The target is a cupin type-2 domain-containing protein from Dikarya.

Target sequence: MPATSIPSILQSFTTLWSPRLVATVNDTDIKVAKLDGPFIFHAHPDSDELFYVLSGELTLEIEGADSVEMTAGDVYVVKRGVSHRPVARRAEVLMVERIGTVNTGDQPVSERTRVPEDVRGADT

Starting nanobody, numbered sequentially along its chain: EVQLVESGGGLVQAGGSLRLSCAASGSGFSVLQMGWYRQAPGKQRVVVASILDSGSTHYSNSVKGRFTISRDNAKNTVYLQMNSLKPEDTAVYYCWLLTTEFREYWGQGTQVTVSS

All structures and changes in binding described here are computational predictions, not measurements.

What's the likely effect of T100→G in the binder's CDR3, where the threonine only grazes target E111 and R112?

Prediction: Likely no real change, so the starting design remains the parent, the best design so far. G100 hydrogen-bonds to target R112 through its backbone, which suggests that the side chain matters little in this setting.

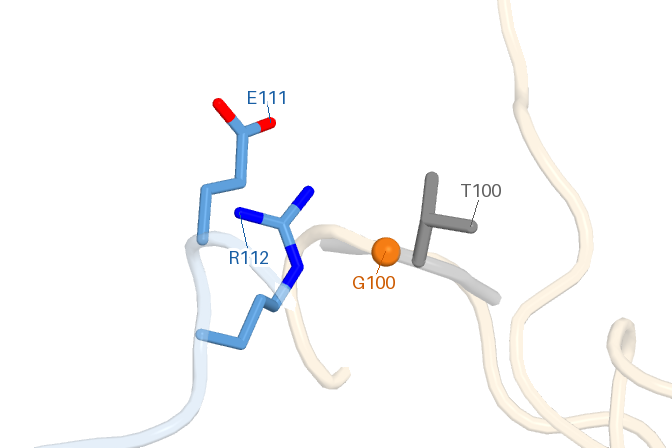
T100→G beside target E111 and R112, with the old side chain gray, the new one orange and target residues blue. Each close-up shows one of several predicted models, with close polar atoms joined by dashes; some don't hold up in repeat predictions, and the text doesn't count them.

If we make F102→L, replacing a CDR3 ring that rests against target F39 and R112, do we lose predicted affinity?

Prediction: No, we gain it, and this mutant becomes the parent. L102 lightly touches target W17, P38 and F39, while binder S54 picks up target P108. A smaller hydrophobic side chain may let the loop settle more comfortably.

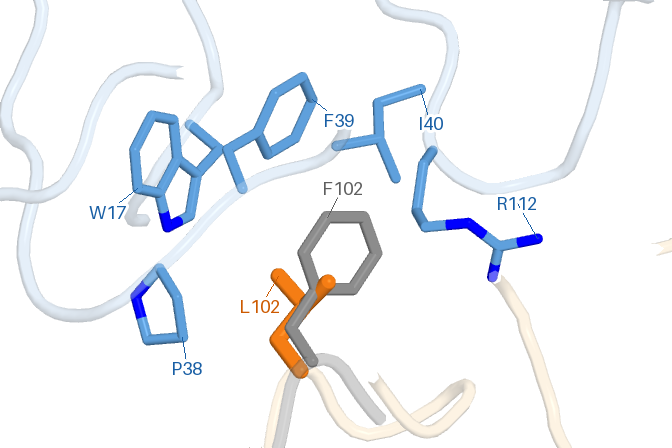
F102→L with target W17, P38, F39, I40 and R112.

Does L52→P compromise binding relative to the parent, whose CDR2 leucine lies against target Q107?

Prediction: No, it's an improvement, and it is carried forward. P52 meets both Q107 and P108 of the target, while binder S54 lets go of P108. Binder Q33 and the S56 backbone gain hydrogen bonds to Q107, and binder S50 reaches target F41. The compact, rigid proline probably helps seat CDR2 against this target loop.

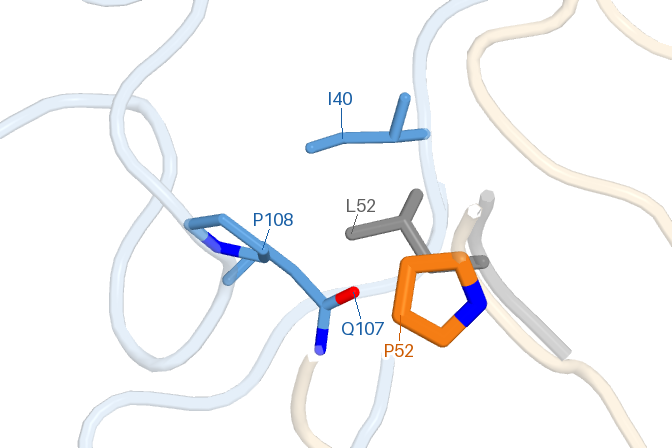
L52→P with target I40, Q107 and P108.

Binder P52 sits against target Q107 and P108, Y59 in CDR2 has a backbone-mediated hydrogen bond with target E63, and L102 now rests on target W17, F39 and R112. Briefly: P52→A, Y59→F and L102→I together, and binding?

Prediction: They impair it severely, and the parent stays. The model cannot place this mutant reliably, so there are no contacts to interpret, and no single substitution can be blamed.

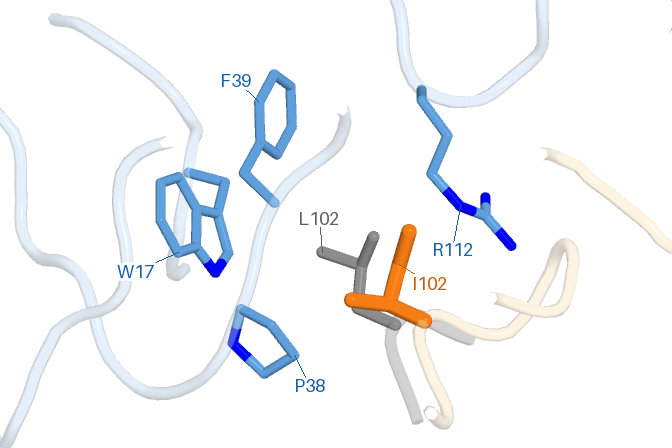
L102→I with target W17, P38, F39 and R112.

Binder Y59 bonds to target E63. In CDR3, T100 now hydrogen-bonds to target E111 and, through the backbone, to R112, which binder E101 just brushes. Does combining Y59→H, T100→W and E101→N raise, lower or preserve binding?

Prediction: It roughly preserves it, and the parent is unchanged. W100 leans on E111, while H59 and N101 have no lasting contact. Binder S56 loses its bond to target Q107, and binder H58 leaves target H42 and S83. These contacts may be dispensable, or the tryptophan may offset their loss.

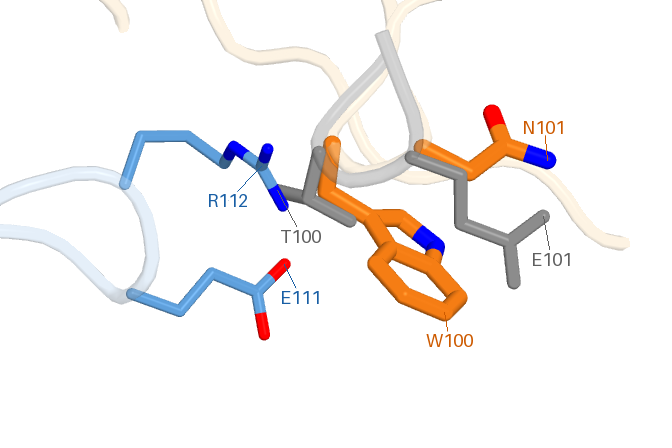
T100→W and E101→N with target E111 and R112.

Would the binder be predicted to bind better or worse after P52→F, H58→N and E104→D? The proline contacts target Q107 and P108. H58, in CDR2, touches target H42 and hydrogen-bonds to S83 and D106. E104, in CDR3, lies on target P38 and forms a salt bridge with R85.

Prediction: Worse, apparently, so the parent stands. F52 rests on target I40 and Q107, N58 skims target E63, S83 and Q107, and D104 keeps the glutamate's contacts. Binder Q33 loses I40 and its bond to Q107. The large ring may displace it, although this mutant alone cannot separate the substitutions.

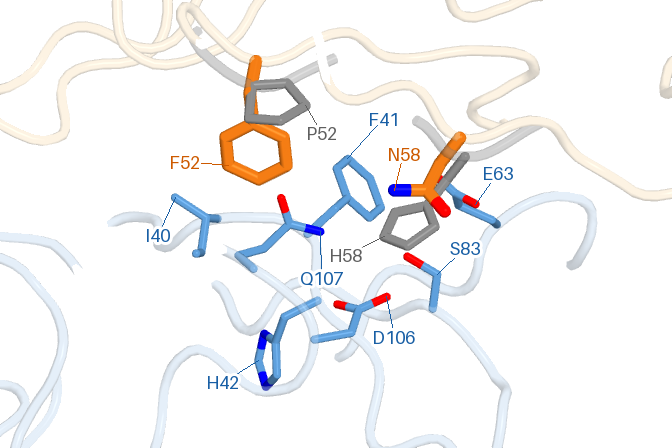
H58→N and P52→F with target I40, F41, H42, E63, S83, D106 and Q107.

What's the likely effect of L98→Y, at a CDR3 leucine nestled against target P38, F39 and I40?

Prediction: Likely a loss in binding, and it is not kept. Y98 retains those partners, reaches target R112 and hydrogen-bonds to the P38 backbone, but binder H58 loses target H42 and S83. The longer, more polar side chain may fit this hydrophobic patch only by disturbing the interface elsewhere.

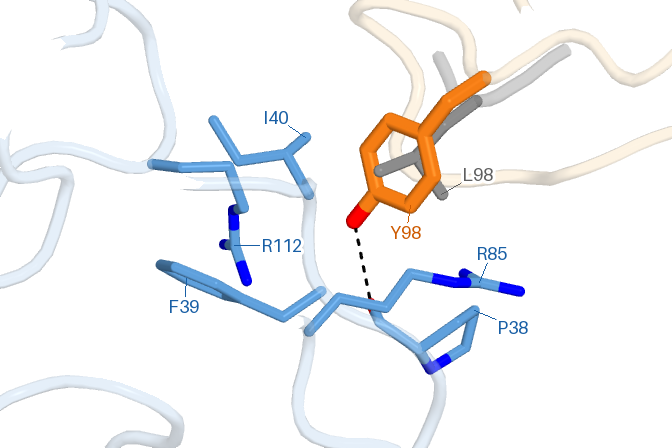
L98→Y with target P38, F39, I40, R85 and R112.

If we make S56→N, H58→N and E104→D, do we lose predicted affinity? The CDR2 serine has a backbone hydrogen bond with target Q107, the histidine contacts target H42, S83 and D106, and the glutamate pairs with target R85 beside P38.

Prediction: No, we gain it, and all three substitutions enter the parent. N56 has no persistent partner, N58 lightly touches target E63, D106 and Q107, and D104 keeps the salt bridge. These contacts do not explain the gain. The earlier losing mutant also had N58 and D104, which points to P52→F as its liability, though N56 may also be helping here.

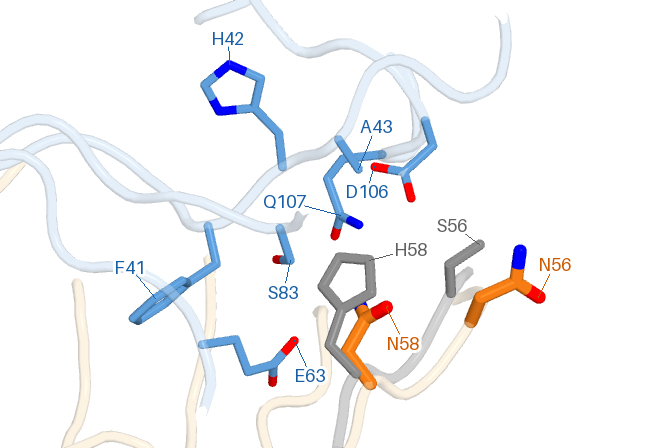
H58→N and S56→N with target F41, H42, A43, E63, S83, D106 and Q107.

Does N58→G compromise binding relative to the parent, where this asparagine only skims target E63, D106 and Q107?

Prediction: Yes, it compromises it badly, and N58 stays. G58 grazes only E63, and the binder shifts on the target. Binder Q33, P52 and T100 lose, respectively, the bond to Q107, the contact with P108 and the bond to E111. Glycine may make CDR2 too flexible, so even a residue with little direct contact can matter.

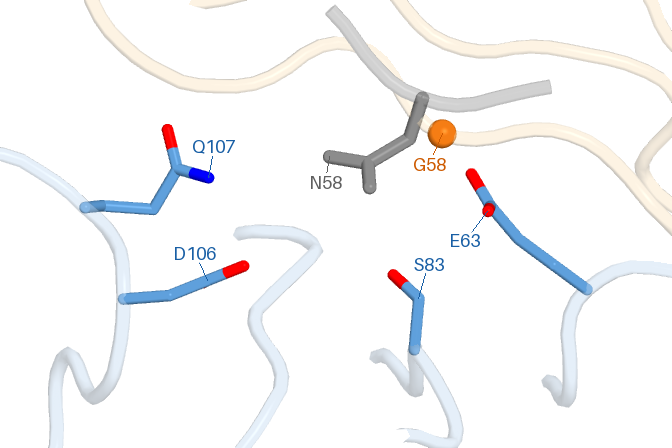
N58→G with target E63, S83, D106 and Q107.

Binder L98 sits on target P38 and I40. Briefly: L98→M and binding?

Prediction: It impairs it, so leucine is retained. M98 touches target P38 and F39 but gives up I40. Methionine is also hydrophobic, so the likely issue is shape, with branched leucine fitting better than a flexible, unbranched chain.

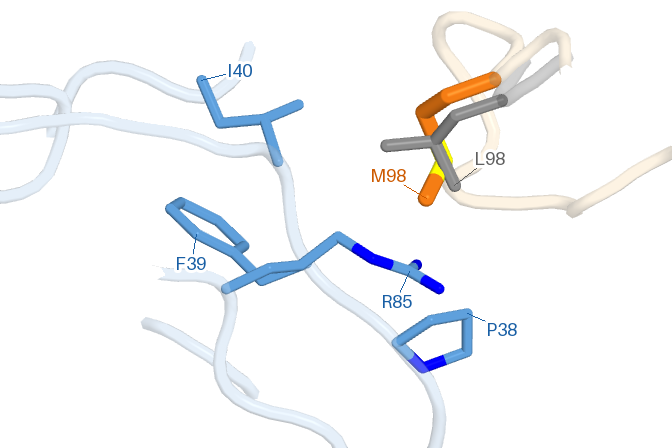
L98→M with target P38, F39, I40 and R85.

Binder P52 rests on target P108, L102 on target W17, F39 and R112, and D104 on target P38 and R85. Does combining P52→Y, L102→F and D104→E raise, lower or preserve binding?

Prediction: It lowers it sharply, and the parent holds. Y52 hydrogen-bonds to target Q107, F102 trades W17 for target I40, and E104 keeps the salt bridge. Binder Q33 loses I40 and Q107, as it did with F52, and binder T100 loses its bond to target E111. Both new rings are plausible culprits, since phenylalanine at 102 has already fared worse than leucine.

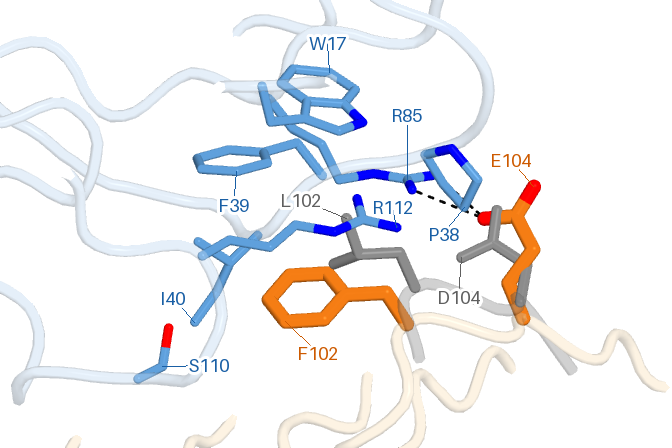
L102→F and D104→E with target W17, P38, F39, I40, R85 and R112.

Would the binder be expected to bind better or worse after L98→Y, L102→W and D104→E? These CDR3 residues cover target P38 and I40, the W17, F39 and R112 cluster, and R85, respectively.

Prediction: Worse, it seems, and none is kept. Y98 hydrogen-bonds to target R112 and the P38 backbone, W102 touches only R112, and E104 still pairs with R85. Binder T100 loses its bonds to target E111 and R112. Two large rings may crowd the loop, though their effects are not separated here.

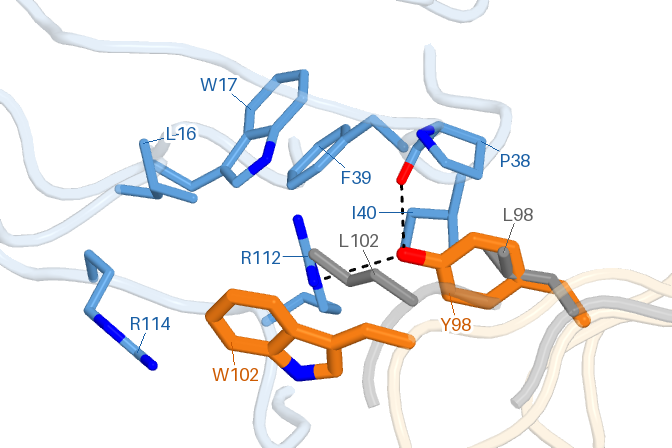
L98→Y and L102→W with target W17, P38, F39, I40 and R112.

What's the likely effect of L98→Y, R103→D and D104→E? In the parent's CDR3, L98 contacts target P38 and I40, R103 has no regular partner, and D104 pairs with target R85.

Prediction: Likely a loss in binding, leaving the parent in place. Y98 again bonds to target P38 and R112, D103 stays unengaged, and E104 keeps R85. Binder L32, P52 and T100 lose target I40, P108 and the E111 bond, respectively. The tyrosine is the leading suspect, and the effect of the charge reversal is unknown.

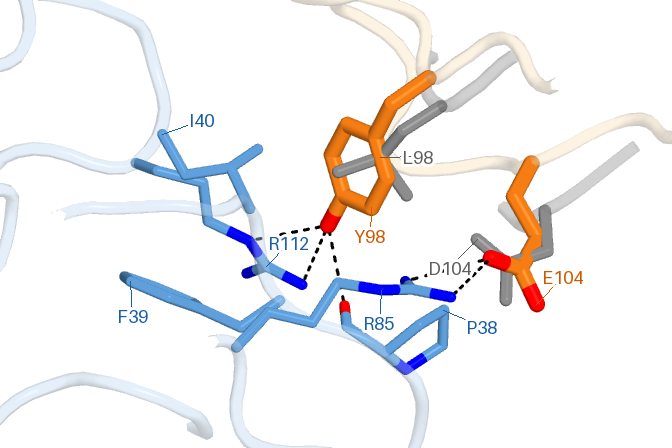
L98→Y and D104→E with target P38, F39, I40, R85 and R112.

If we make N56→S, L98→Y and D104→E, do we lose predicted affinity? Binder N56 makes no sustained contact, L98 lies on target P38 and I40, and D104 meets target P38 and R85.

Prediction: Yes, modelled affinity falls, and the parent remains. S56 finds no partner, E104 keeps the salt bridge, and Y98 repeats its bonds to target P38 and R112. Binder T100 loses its bonds to target E111 and R112, and binder L102 leaves target W17. Every mutant with Y98 has fallen short of its parent, suggesting that the added hydrogen bonds do not repay the disruption.

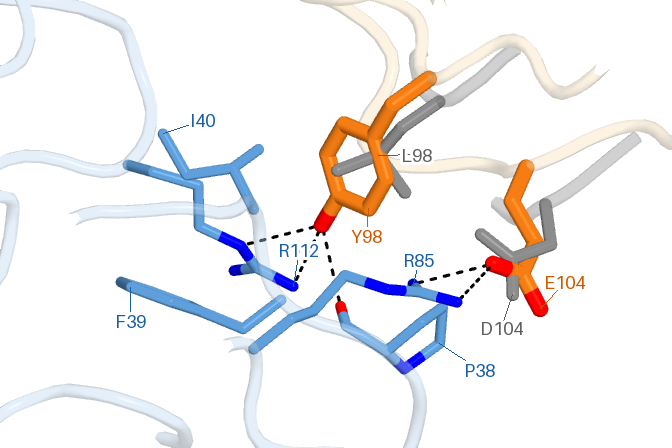
L98→Y and D104→E with target P38, F39, I40, R85 and R112.

Does combining L32→M, S50→G and L98→P compromise binding relative to the parent? L32, in CDR1, touches target I40 and R112. S50, in CDR2, brushes target F41 and E63, and L98 covers target P38 and I40.

Prediction: Yes, it compromises it heavily, and the mutant is dropped. No trustworthy binding geometry emerges. Proline could distort CDR3 and glycine could loosen CDR2, but neither explanation is tested on its own.

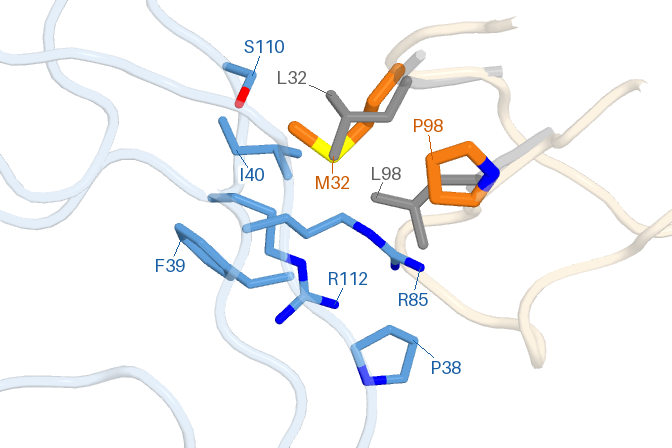
L98→P and L32→M, overlaid on the parent's pose, with target P38, F39, I40 and R112.

Binder P52 contacts target P108, T100 hydrogen-bonds to target E111 and R112, and D104 pairs with target R85. Briefly: P52→F, T100→D and D104→E, and binding?

Prediction: They impair it greatly, so the parent is kept. F52 lies on target I40, F41 and Q107, and binder Q33 once more loses I40 and Q107. D100 only grazes R112, while E104 holds the salt bridge. The ring probably intrudes on Q33's space, and the aspartate may be repelled by E111.

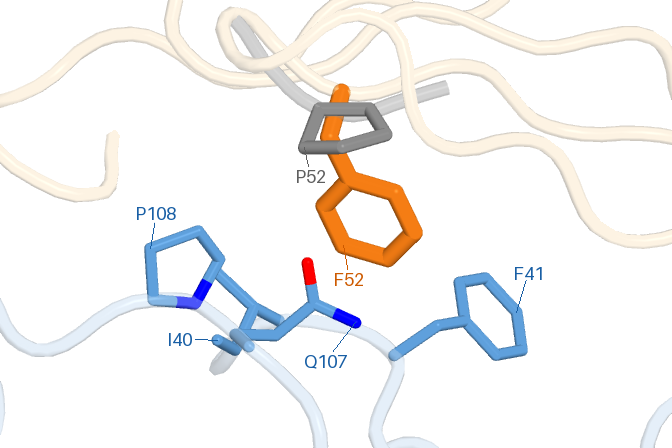
P52→F with target I40, F41, Q107 and P108.

Binder L102 rests against target W17, F39 and R112. Does L102→W alone raise, lower or preserve binding?

Prediction: It lowers it, and leucine stays. W102 spreads over target F39, I40, E111 and R112 and hydrogen-bonds to E111, but misses W17. Binder T100 loses E111, and binder P52 loses target P108. Tryptophan appears to gain its contacts at the expense of other binder residues.

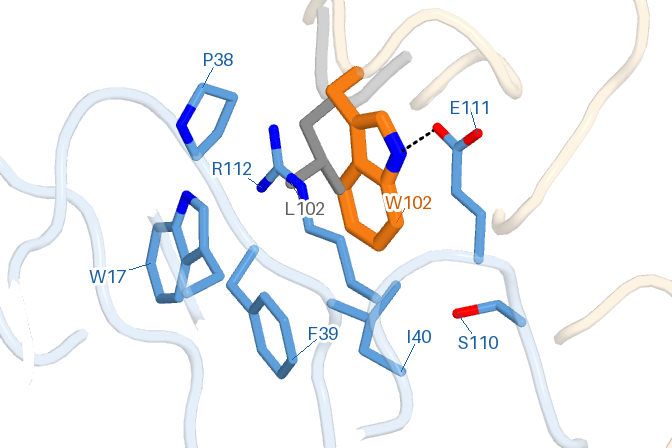
L102→W with target W17, F39, I40, E111 and R112.

The best design overall carries L52→P, S56→N, H58→N, F102→L and E104→D. It is predicted to bind far better than the starting nanobody, with moderate confidence in the modelled interface.

Final sequence: EVQLVESGGGLVQAGGSLRLSCAASGSGFSVLQMGWYRQAPGKQRVVVASIPDSGNTNYSNSVKGRFTISRDNAKNTVYLQMNSLKPEDTAVYYCWLLTTELRDYWGQGTQVTVSS

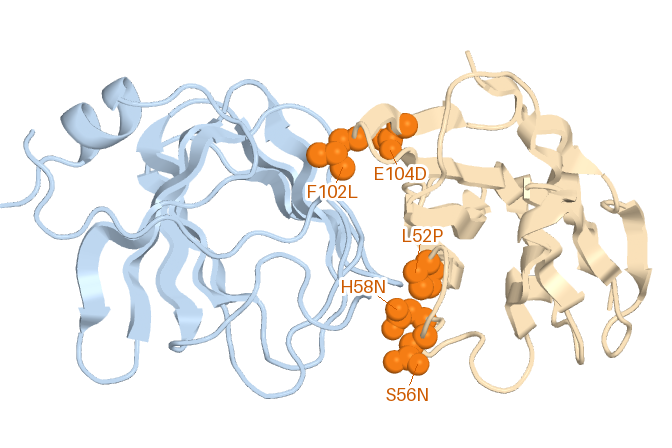
The final complex, with the target pale blue, the binder pale orange and the side chains that differ from the start shown as orange spheres.

Against this target, the predictions favor medium-sized hydrophobic side chains over the loop containing W17 and the stretch from P38 to I40. Leucine suits binder position 98, on P38 and I40, and position 102, on W17, F39 and R112. Compact proline suits position 52, against target P108, apparently leaving binder Q33 room to hydrogen-bond with Q107 and the F41 backbone.

Binder position 104 keeps a salt bridge to target R85 with either acid, and aspartate, present in the best design, is never tested alone. The same holds for the asparagines at 56 and 58 as replacements for the starting residues. Binder T100 bonds to target E111 and R112 but appears more tolerant of change. Binder Y37 and W96 rest on target F41 and engage R85, while Q44 and V47 meet the target stretch from E63 to S67. These four are never varied, so their importance is inferred from contacts only.

The predictions disfavor aromatic rings at binder positions 52, 98 and 102, methionine at 98 and glycine at 58. On this surface, a side chain that fits and preserves its neighbors' contacts is expected to do better than a larger one that adds contacts of its own.